# Substitutions in a minibinder against a glutathione S-transferase N-terminal domain-containing protein

The target is a glutathione S-transferase N-terminal domain-containing protein.

Target sequence: MALKLYQFENCPYCTKVRGVLGEKGLEYEKIEVPLDREERTELIEISGQIMVPVLVDGETVIADSAKIIDYLSEKY

Starting binder sequence: NNHASAAVLAAGMDPIMRRDIENFVREYLPVLLRKGESDSDRLVRKIMKQYIDYEPKEQRFARAVAREEVAKAKAANQ

Structure prediction before any mutation:
Amino acid sequence: MALKLYQFENCPYCTKVRGVLGEKGLEYEKIEVPLDREERTELIEISGQIMVPVLVDGETVIADSAKIIDYLSEKY
Amino acid sequence: NNHASAAVLAAGMDPIMRRDIENFVREYLPVLLRKGESDSDRLVRKIMKQYIDYEPKEQRFARAVAREEVAKAKAANQ
């Protein structure tokens, strides 16, 4: 089962989460979102909001970089 | 009398925050231009939507970078 991270490369909060994933040795798929917030319709459908990063772990969807890091620390 | 440039404002920025803001603006501006937006103020405003929830210091830096990159693009485009 693969972790998915909705993100873009030059997003500071995404960079922080990618760092934690790397420190924990977790494999994940980078899902690129449009740079335009207006075009992030898929992200709104899955998370109810337009901000990145968003982590998907199976059926679990976590938004907010601090909450993602807490989740990763607790589960992995 | 300080004409605060992106370079001046960068001195107080976290290096990762600085790098990502600079790179985002440089990457996103061409996207806006390809979509046909040409007004300098609107270009800056669209870029700044990414930073609406950031701290004021980060917003000031991002705006300075955006203004400078838009000015460069307009000069190059004649």

All structures and outcomes described here are computed predictions, not measurements, and real binding may differ.

## Asn23Ser + Tyr28Ala

The starting binder serves as the first working design. In its helix 2, Asn23 touches target Asn10, while Tyr28 lies against target Leu35 and Asp36 and hydrogen-bonds to the latter. The predicted outcome of Asn23Ser + Tyr28Ala for engagement of the target is a large loss. The mutant cannot be placed reliably on the target and is dropped. Shortening both side chains probably removes useful contact surface, though their effects cannot be separated.

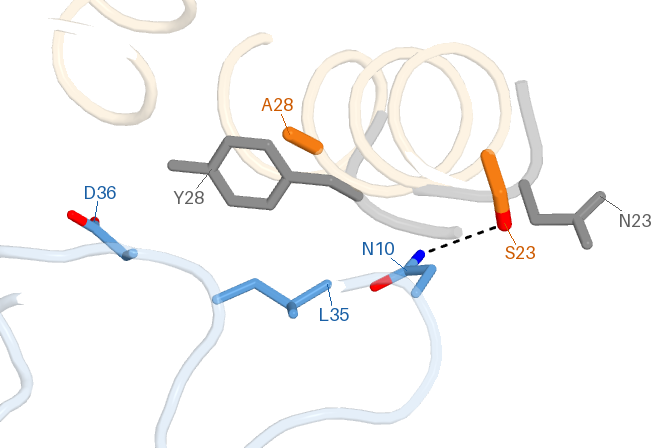
Asn23Ser + Tyr28Ala, with old side chains in gray, new ones in orange, and target Asn10, Leu35 and Asp36 in blue. Dashes in these pictures mark polar contacts in a single prediction; the text counts only contacts that most of the models share.

## Met17Val

Binder Met17, in helix 2, rests against target Pro12. In the prediction, Met17Val behaves as a binder roughly equivalent to the working design. Valine still reaches Pro12, suggesting that a smaller nonpolar group suffices, although the backbone of binder Gln50 loses its hydrogen bond to target Arg37. Methionine stays.

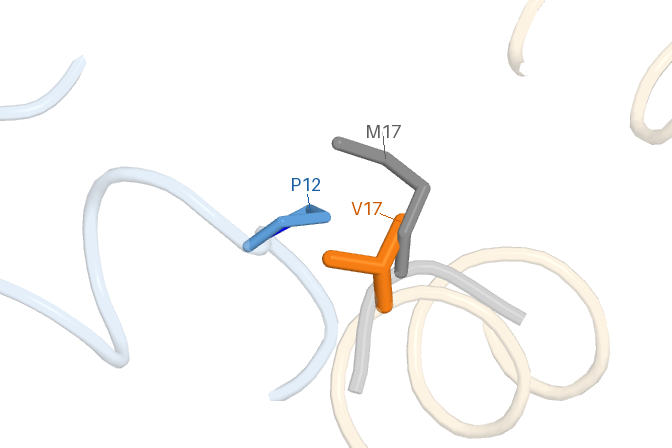
Met17Val beside target Pro12.

## Asp20Pro

Binder Asp20, in helix 2, contacts target Asn10, Cys11 and Pro12 and hydrogen-bonds to target Thr15. The computed outcome of Asp20Pro is no real change in binding. Proline keeps only the Asn10 and Pro12 contacts. Binder Ile16 also leaves Thr15, and the binder's Gln50 backbone releases target Arg37. These interactions may be dispensable, or proline may compensate in a way the contacts do not show. Aspartate is retained.

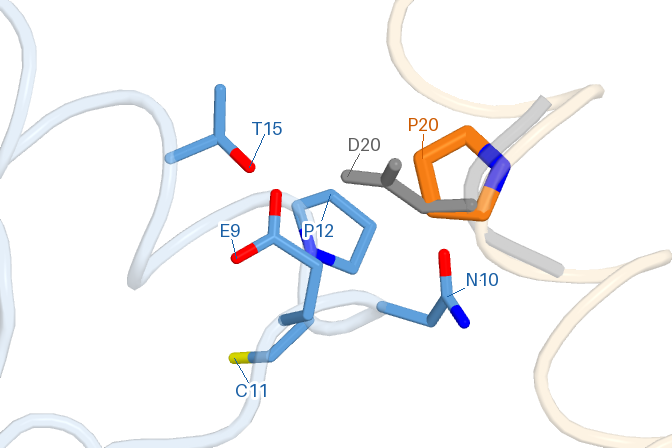
Asp20Pro with target Glu9, Asn10, Cys11, Pro12 and Thr15.

## Glu27Gln

Binder Glu27, in helix 2, hydrogen-bonds to target Asn10 and touches target Leu35. Against the working design, Glu27Gln is predicted to be far weaker. No dependable bound arrangement emerges, and the mutant is set aside. Glutamine is nearly the same size as glutamate, so the likely cause is the loss of the negative charge, or of the carboxylate's strength as a hydrogen-bond acceptor.

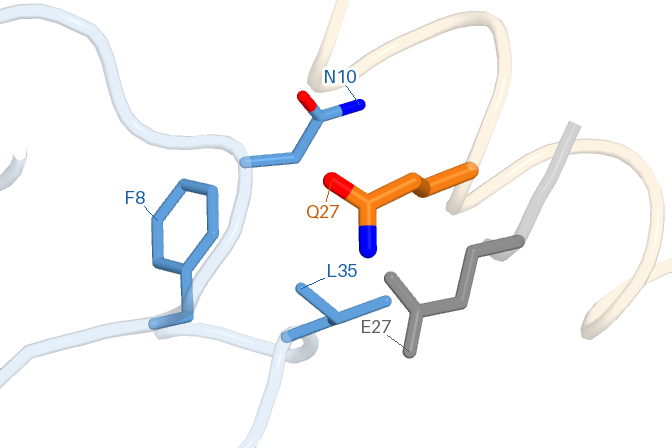
Glu27Gln with target Phe8, Asn10 and Leu35.

## Phe24Trp

Binder Phe24, in helix 2, meets a nonpolar patch formed by target Phe8 and Leu35. Set beside the working design, the Phe24Trp mutant is expected to bind much more weakly. Its position on the target is uncertain. Tryptophan is also aromatic, but its larger ring system may not fit the space that phenylalanine occupies. Phe24 remains.

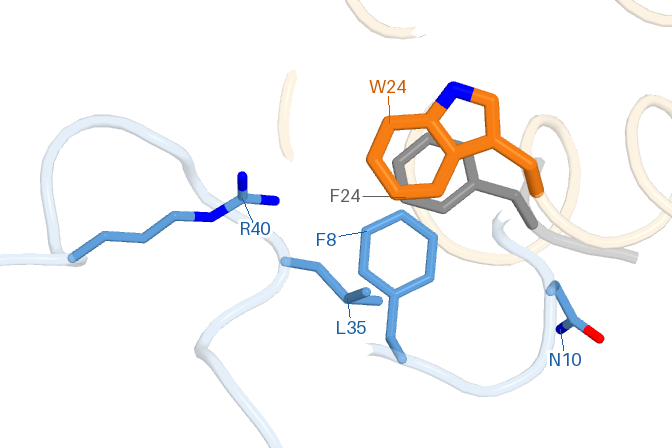
Phe24Trp with target Phe8, Asn10, Leu35 and Arg40.

## Lys49Tyr

Binder Lys49, in helix 3, only grazes target Arg37 and Glu38. Lys49Tyr, compared with the working design, is predicted to enhance affinity. The tyrosine settles against Arg37. An aromatic ring plausibly offers arginine a better surface than a flexible lysine carrying the same positive charge. Lys49Tyr enters the working design.

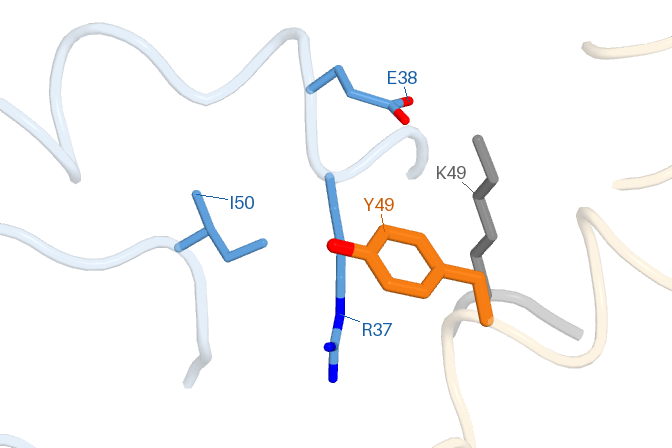
Lys49Tyr with target Arg37, Glu38 and Ile50.

## Tyr28Ile

In the updated working design, binder Tyr28 lies against target Leu35 and Asp36. For engagement of the target, the modelled outcome of Tyr28Ile is a loss. Isoleucine reaches only Leu35, while binder Glu27 loses touch with that residue and binder Tyr49 leaves target Arg37. Hydrogen bonds appear from binder Asn23 to target Asn10, and from binder Gln50 to target Asp36 and the Arg37 backbone, but they apparently do not repay the lost packing in this background. The substitution is not kept.

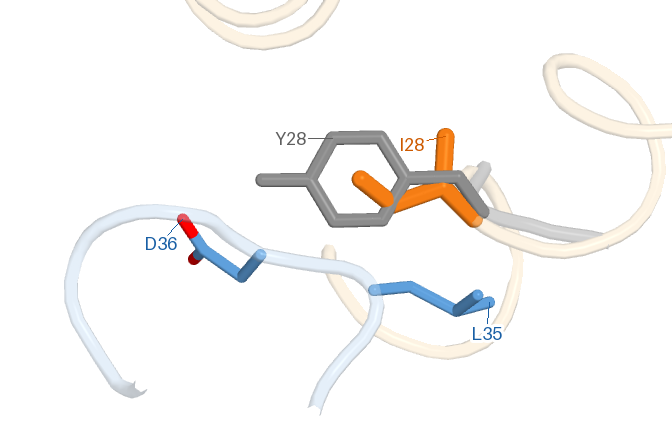
Tyr28Ile beside target Leu35 and Asp36.

## Phe24Ile

The ring of binder Phe24 contacts target Phe8 and Leu35. Mutant Phe24Ile behaves in the prediction as a severely compromised binder. It finds no well-defined placement and is discarded. Hydrophobicity alone seems insufficient here, perhaps because a short, branched side chain cannot reproduce the reach and flat face of the ring.

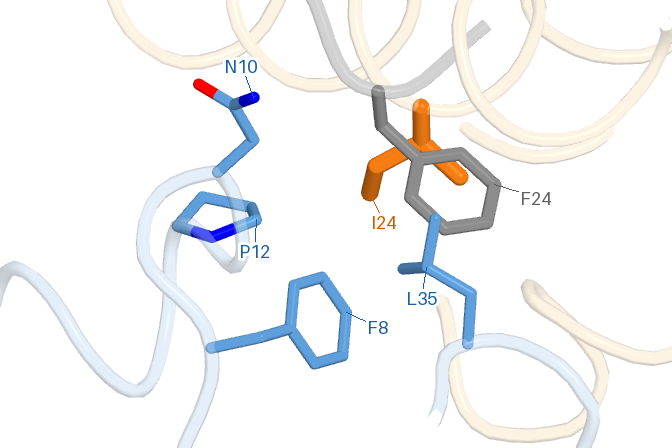
Phe24Ile with target Phe8, Asn10, Pro12 and Leu35.

## Asn23Glu

Binder Asn23 sits against target Asn10. The expected outcome of Asn23Glu is a loss of binding. Glutamate still touches Asn10, so the contacts do not explain the decline. One possibility is that a longer, charged side chain suits this spot less well than a compact neutral amide. The working design is unchanged.

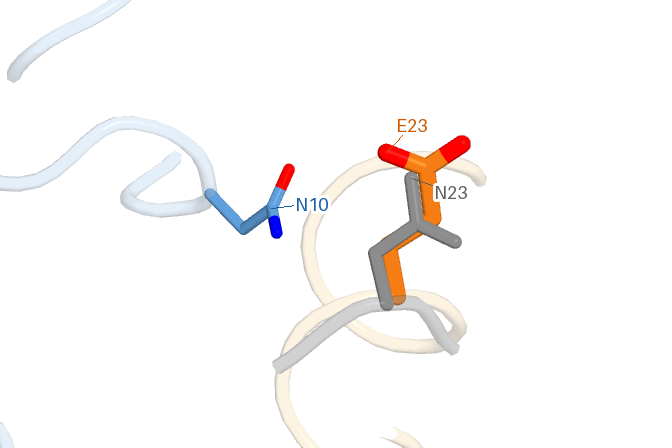
Asn23Glu beside target Asn10.

## Asn23Thr + Phe24Thr

These binder residues are neighbors in helix 2, where Asn23 touches target Asn10 and Phe24 touches target Phe8 and Leu35. Relative to the working design, predicted binding of Asn23Thr + Phe24Thr is far weaker. The complex is too uncertain for contacts to be assigned, and neither substitution is kept. Given the other mutants at position 24, losing the ring could be enough, but Asn23Thr may contribute too.

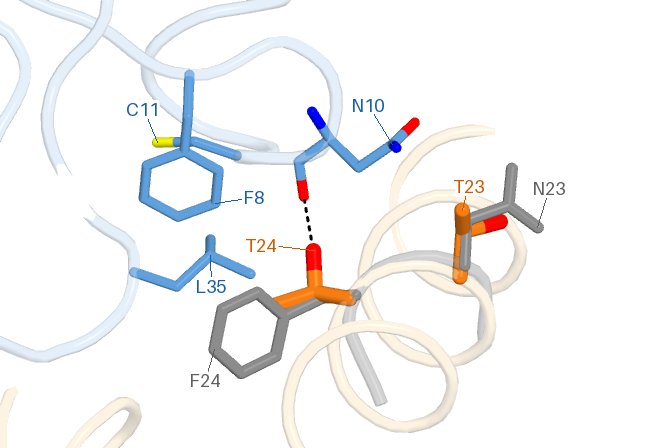
Asn23Thr + Phe24Thr with target Phe8, Asn10, Cys11 and Leu35.

## Met17His

Binder Met17 leans on target Pro12. The Met17His mutant and the working design are expected to bind about equally well. Histidine touches target Pro12 and Tyr13 and hydrogen-bonds to target Lys16, while binder Glu58 gains a hydrogen bond to Tyr13. Added polar contacts may bring little because they replace interactions with water. As with valine, the position appears tolerant, and methionine stays.

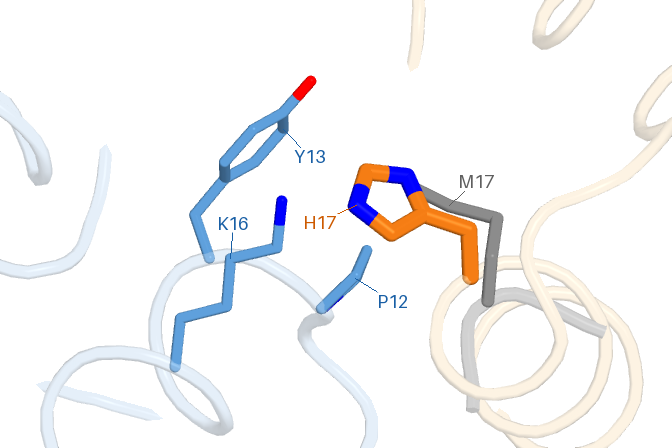
Met17His with target Pro12, Tyr13 and Lys16.

## Ile52Ser

Binder Ile52, in the loop after helix 3, makes only glancing contact with target Arg37. Compared with the working design, Ile52Ser is predicted to roughly preserve affinity. Serine likewise hardly reaches Arg37. Binder Gln50 gains a hydrogen bond to the Arg37 backbone and binder Glu58 gains one to target Tyr13, but binder Tyr49 slips off Arg37. These shifts may cancel, and the mutant is not carried forward.

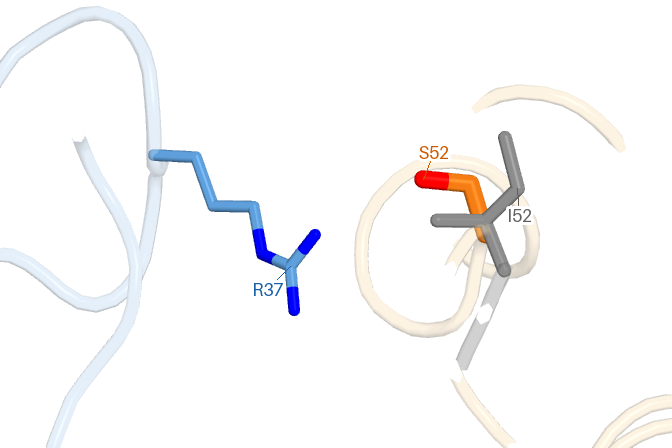
Ile52Ser near target Arg37.

## Tyr51Val

Binder Tyr51, in helix 3, has no persistent contact with the target. The predicted outcome of Tyr51Val for target engagement is an improvement. Valine merely brushes target Arg37. Hydrogen bonds form from binder Gln50 to the Arg37 backbone and from binder Glu58 to target Tyr13, while binder Tyr49 loses contact with Arg37.

Ile52Ser produces the same shifts without a gain, so the contacts alone do not explain this result. Removing a bulky ring may help this end of the helix settle. Tyr51Val joins Lys49Tyr in the working design.

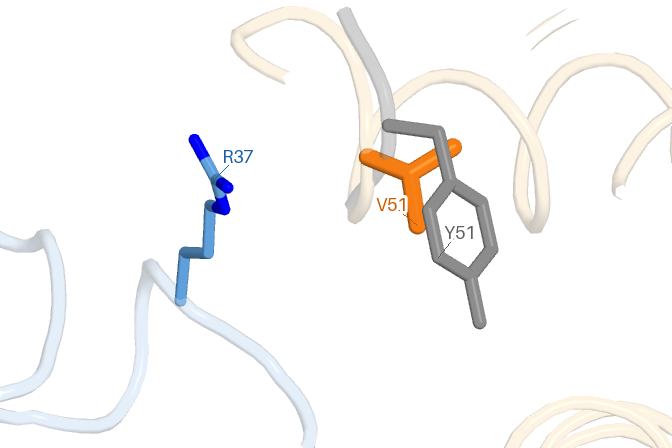
Tyr51Val near target Arg37.

## Tyr28Ile + Ile52Ser

Binder Tyr28 now contacts target Leu35 and Asp36 and hydrogen-bonds to Asp36, while binder Ile52 just skims target Arg37. As modelled, Tyr28Ile + Ile52Ser behaves as an improved binder. Ile28 gives up the hydrogen bond but touches both Leu35 and Asp36, and Ser52 hydrogen-bonds to Arg37. Binder Tyr49 returns to Arg37 and also bonds to it through its own backbone, and binder Asn23 gains a hydrogen bond to target Asn10.

Before Tyr51Val, Tyr28Ile alone is unfavorable and Ile52Ser alone is neutral. The benefit may therefore depend on their pairing, on Val51, or on both, and neither substitution can take sole credit. Both are carried forward.

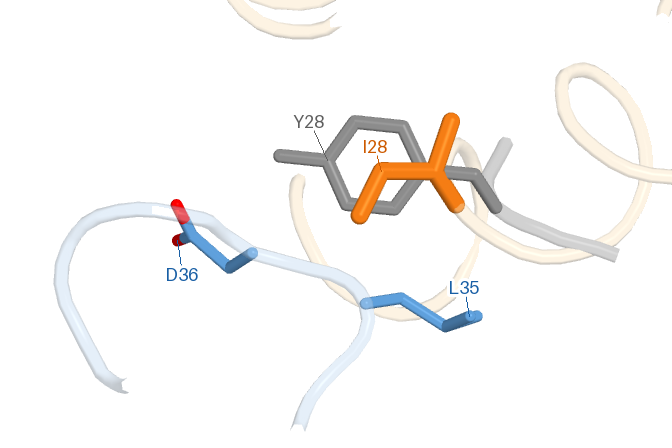
The Tyr28Ile substitution with target Leu35 and Asp36.

## Ala11Lys

Binder Ala11 lies in helix 1 and makes no lasting contact with the target. The computed outcome of Ala11Lys is essentially unchanged binding. Lysine finds no regular partner either, probably because the position lies outside the interface. Alanine is retained.

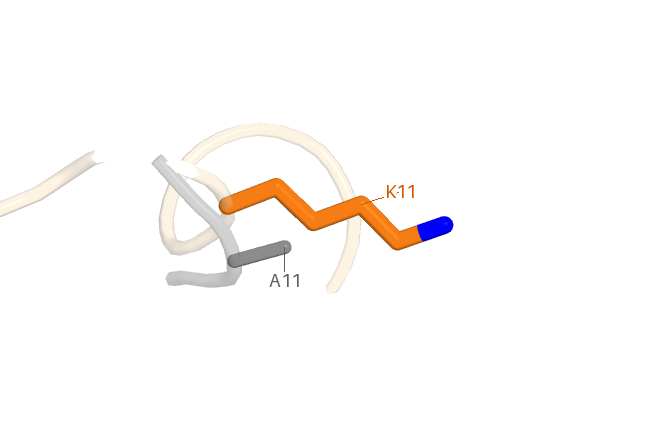
Ala11Lys, with no target residue near enough to be drawn.

## Asn23Ile + Gln50Glu

Binder Asn23 touches and hydrogen-bonds to target Asn10. Binder Gln50, in helix 3, lies against target Asp36 and Arg37 and hydrogen-bonds to both. Versus the working design, Asn23Ile + Gln50Glu is predicted to be much weaker.

Ile23 touches Asn10 without a hydrogen bond. Binder Glu27 also loses its bond to Asn10, while binder Asp20 gains one and leaves target Cys11. Glu50 forms a salt bridge with Arg37 but brings its negative charge close to Asp36. Repulsion there, disrupted bonding around Asn10, or both could outweigh the salt bridge. The pair is dropped.

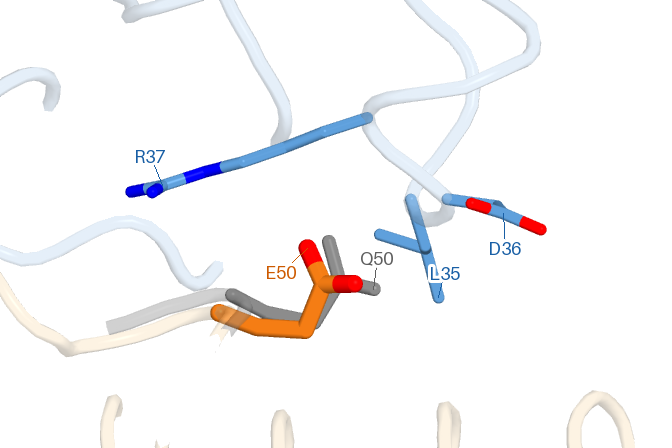
The Gln50Glu substitution with target Leu35, Asp36 and Arg37.

## Tyr49Leu

Binder Tyr49 rests against target Arg37 and hydrogen-bonds to it through the binder backbone. Next to the working design, the Tyr49Leu mutant is expected to bind more weakly. Leucine preserves the backbone bond but loses the packing. Since lysine also makes little contact here, the broad aromatic ring is probably what suits Arg37. Tyrosine stays.

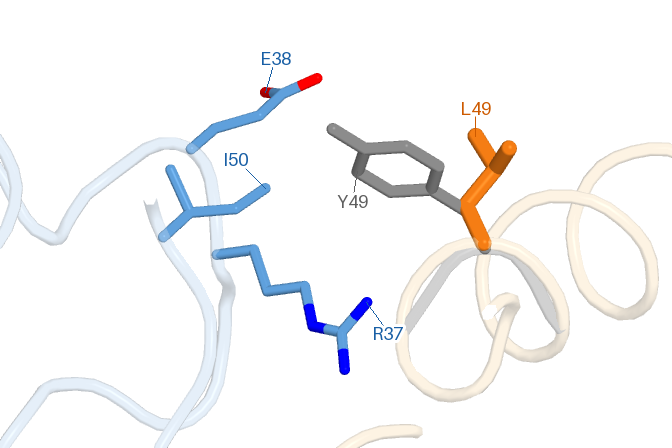
Tyr49Leu with target Arg37, Glu38 and Ile50.

## Final design: Tyr28Ile + Lys49Tyr + Tyr51Val + Ile52Ser

The best design overall carries these four substitutions. It is predicted to bind far better than the starting binder, and its interface is modelled with confidence.

Final binder sequence: NNHASAAVLAAGMDPIMRRDIENFVREILPVLLRKGESDSDRLVRKIMYQVSDYEPKEQRFARAVAREEVAKAKAANQ

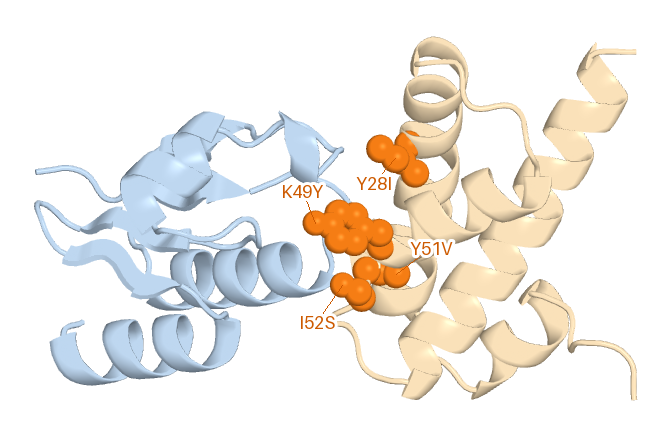
The whole final complex, with the target in pale blue, the binder in pale orange, and side chains that differ from the start as orange spheres.

## What this target wants from a binder

Along binder helix 2, the predictions favor phenylalanine at position 24 against target Phe8 and Leu35, with a compact amide at 23 and a glutamate at 27 bonding to target Asn10. Position 28 does best when it reaches both target Leu35 and Asp36, which isoleucine does in the presence of binder Val51 and Ser52. Binder Lys35 forms salt bridges with target Asp36 and Glu39, though its importance is untested.

Around target Arg37, the predictions favor an aromatic ring at binder position 49, valine over tyrosine at 51 and, alongside Ile28, a small hydrogen-bonding serine at 52. Neutral glutamine at 50 appears well suited to bonding with both Asp36 and Arg37. Binder Asp53, Tyr54 and Glu58, also untested, extend the interface from Arg37 to target Met51, Pro12 and Tyr13. Binder positions 11, 17 and 20 tolerate the replacements tried, without benefit.

The predictions disfavor enlarging or removing the ring at binder position 24, neutralizing 27, and placing glutamate at 23 or leucine at 49. An acid at 50, close to target Asp36, is also suspect, although that evidence comes from a double mutant. Because a substitution can fare differently as its neighbors change, each is best judged in the design that will carry it.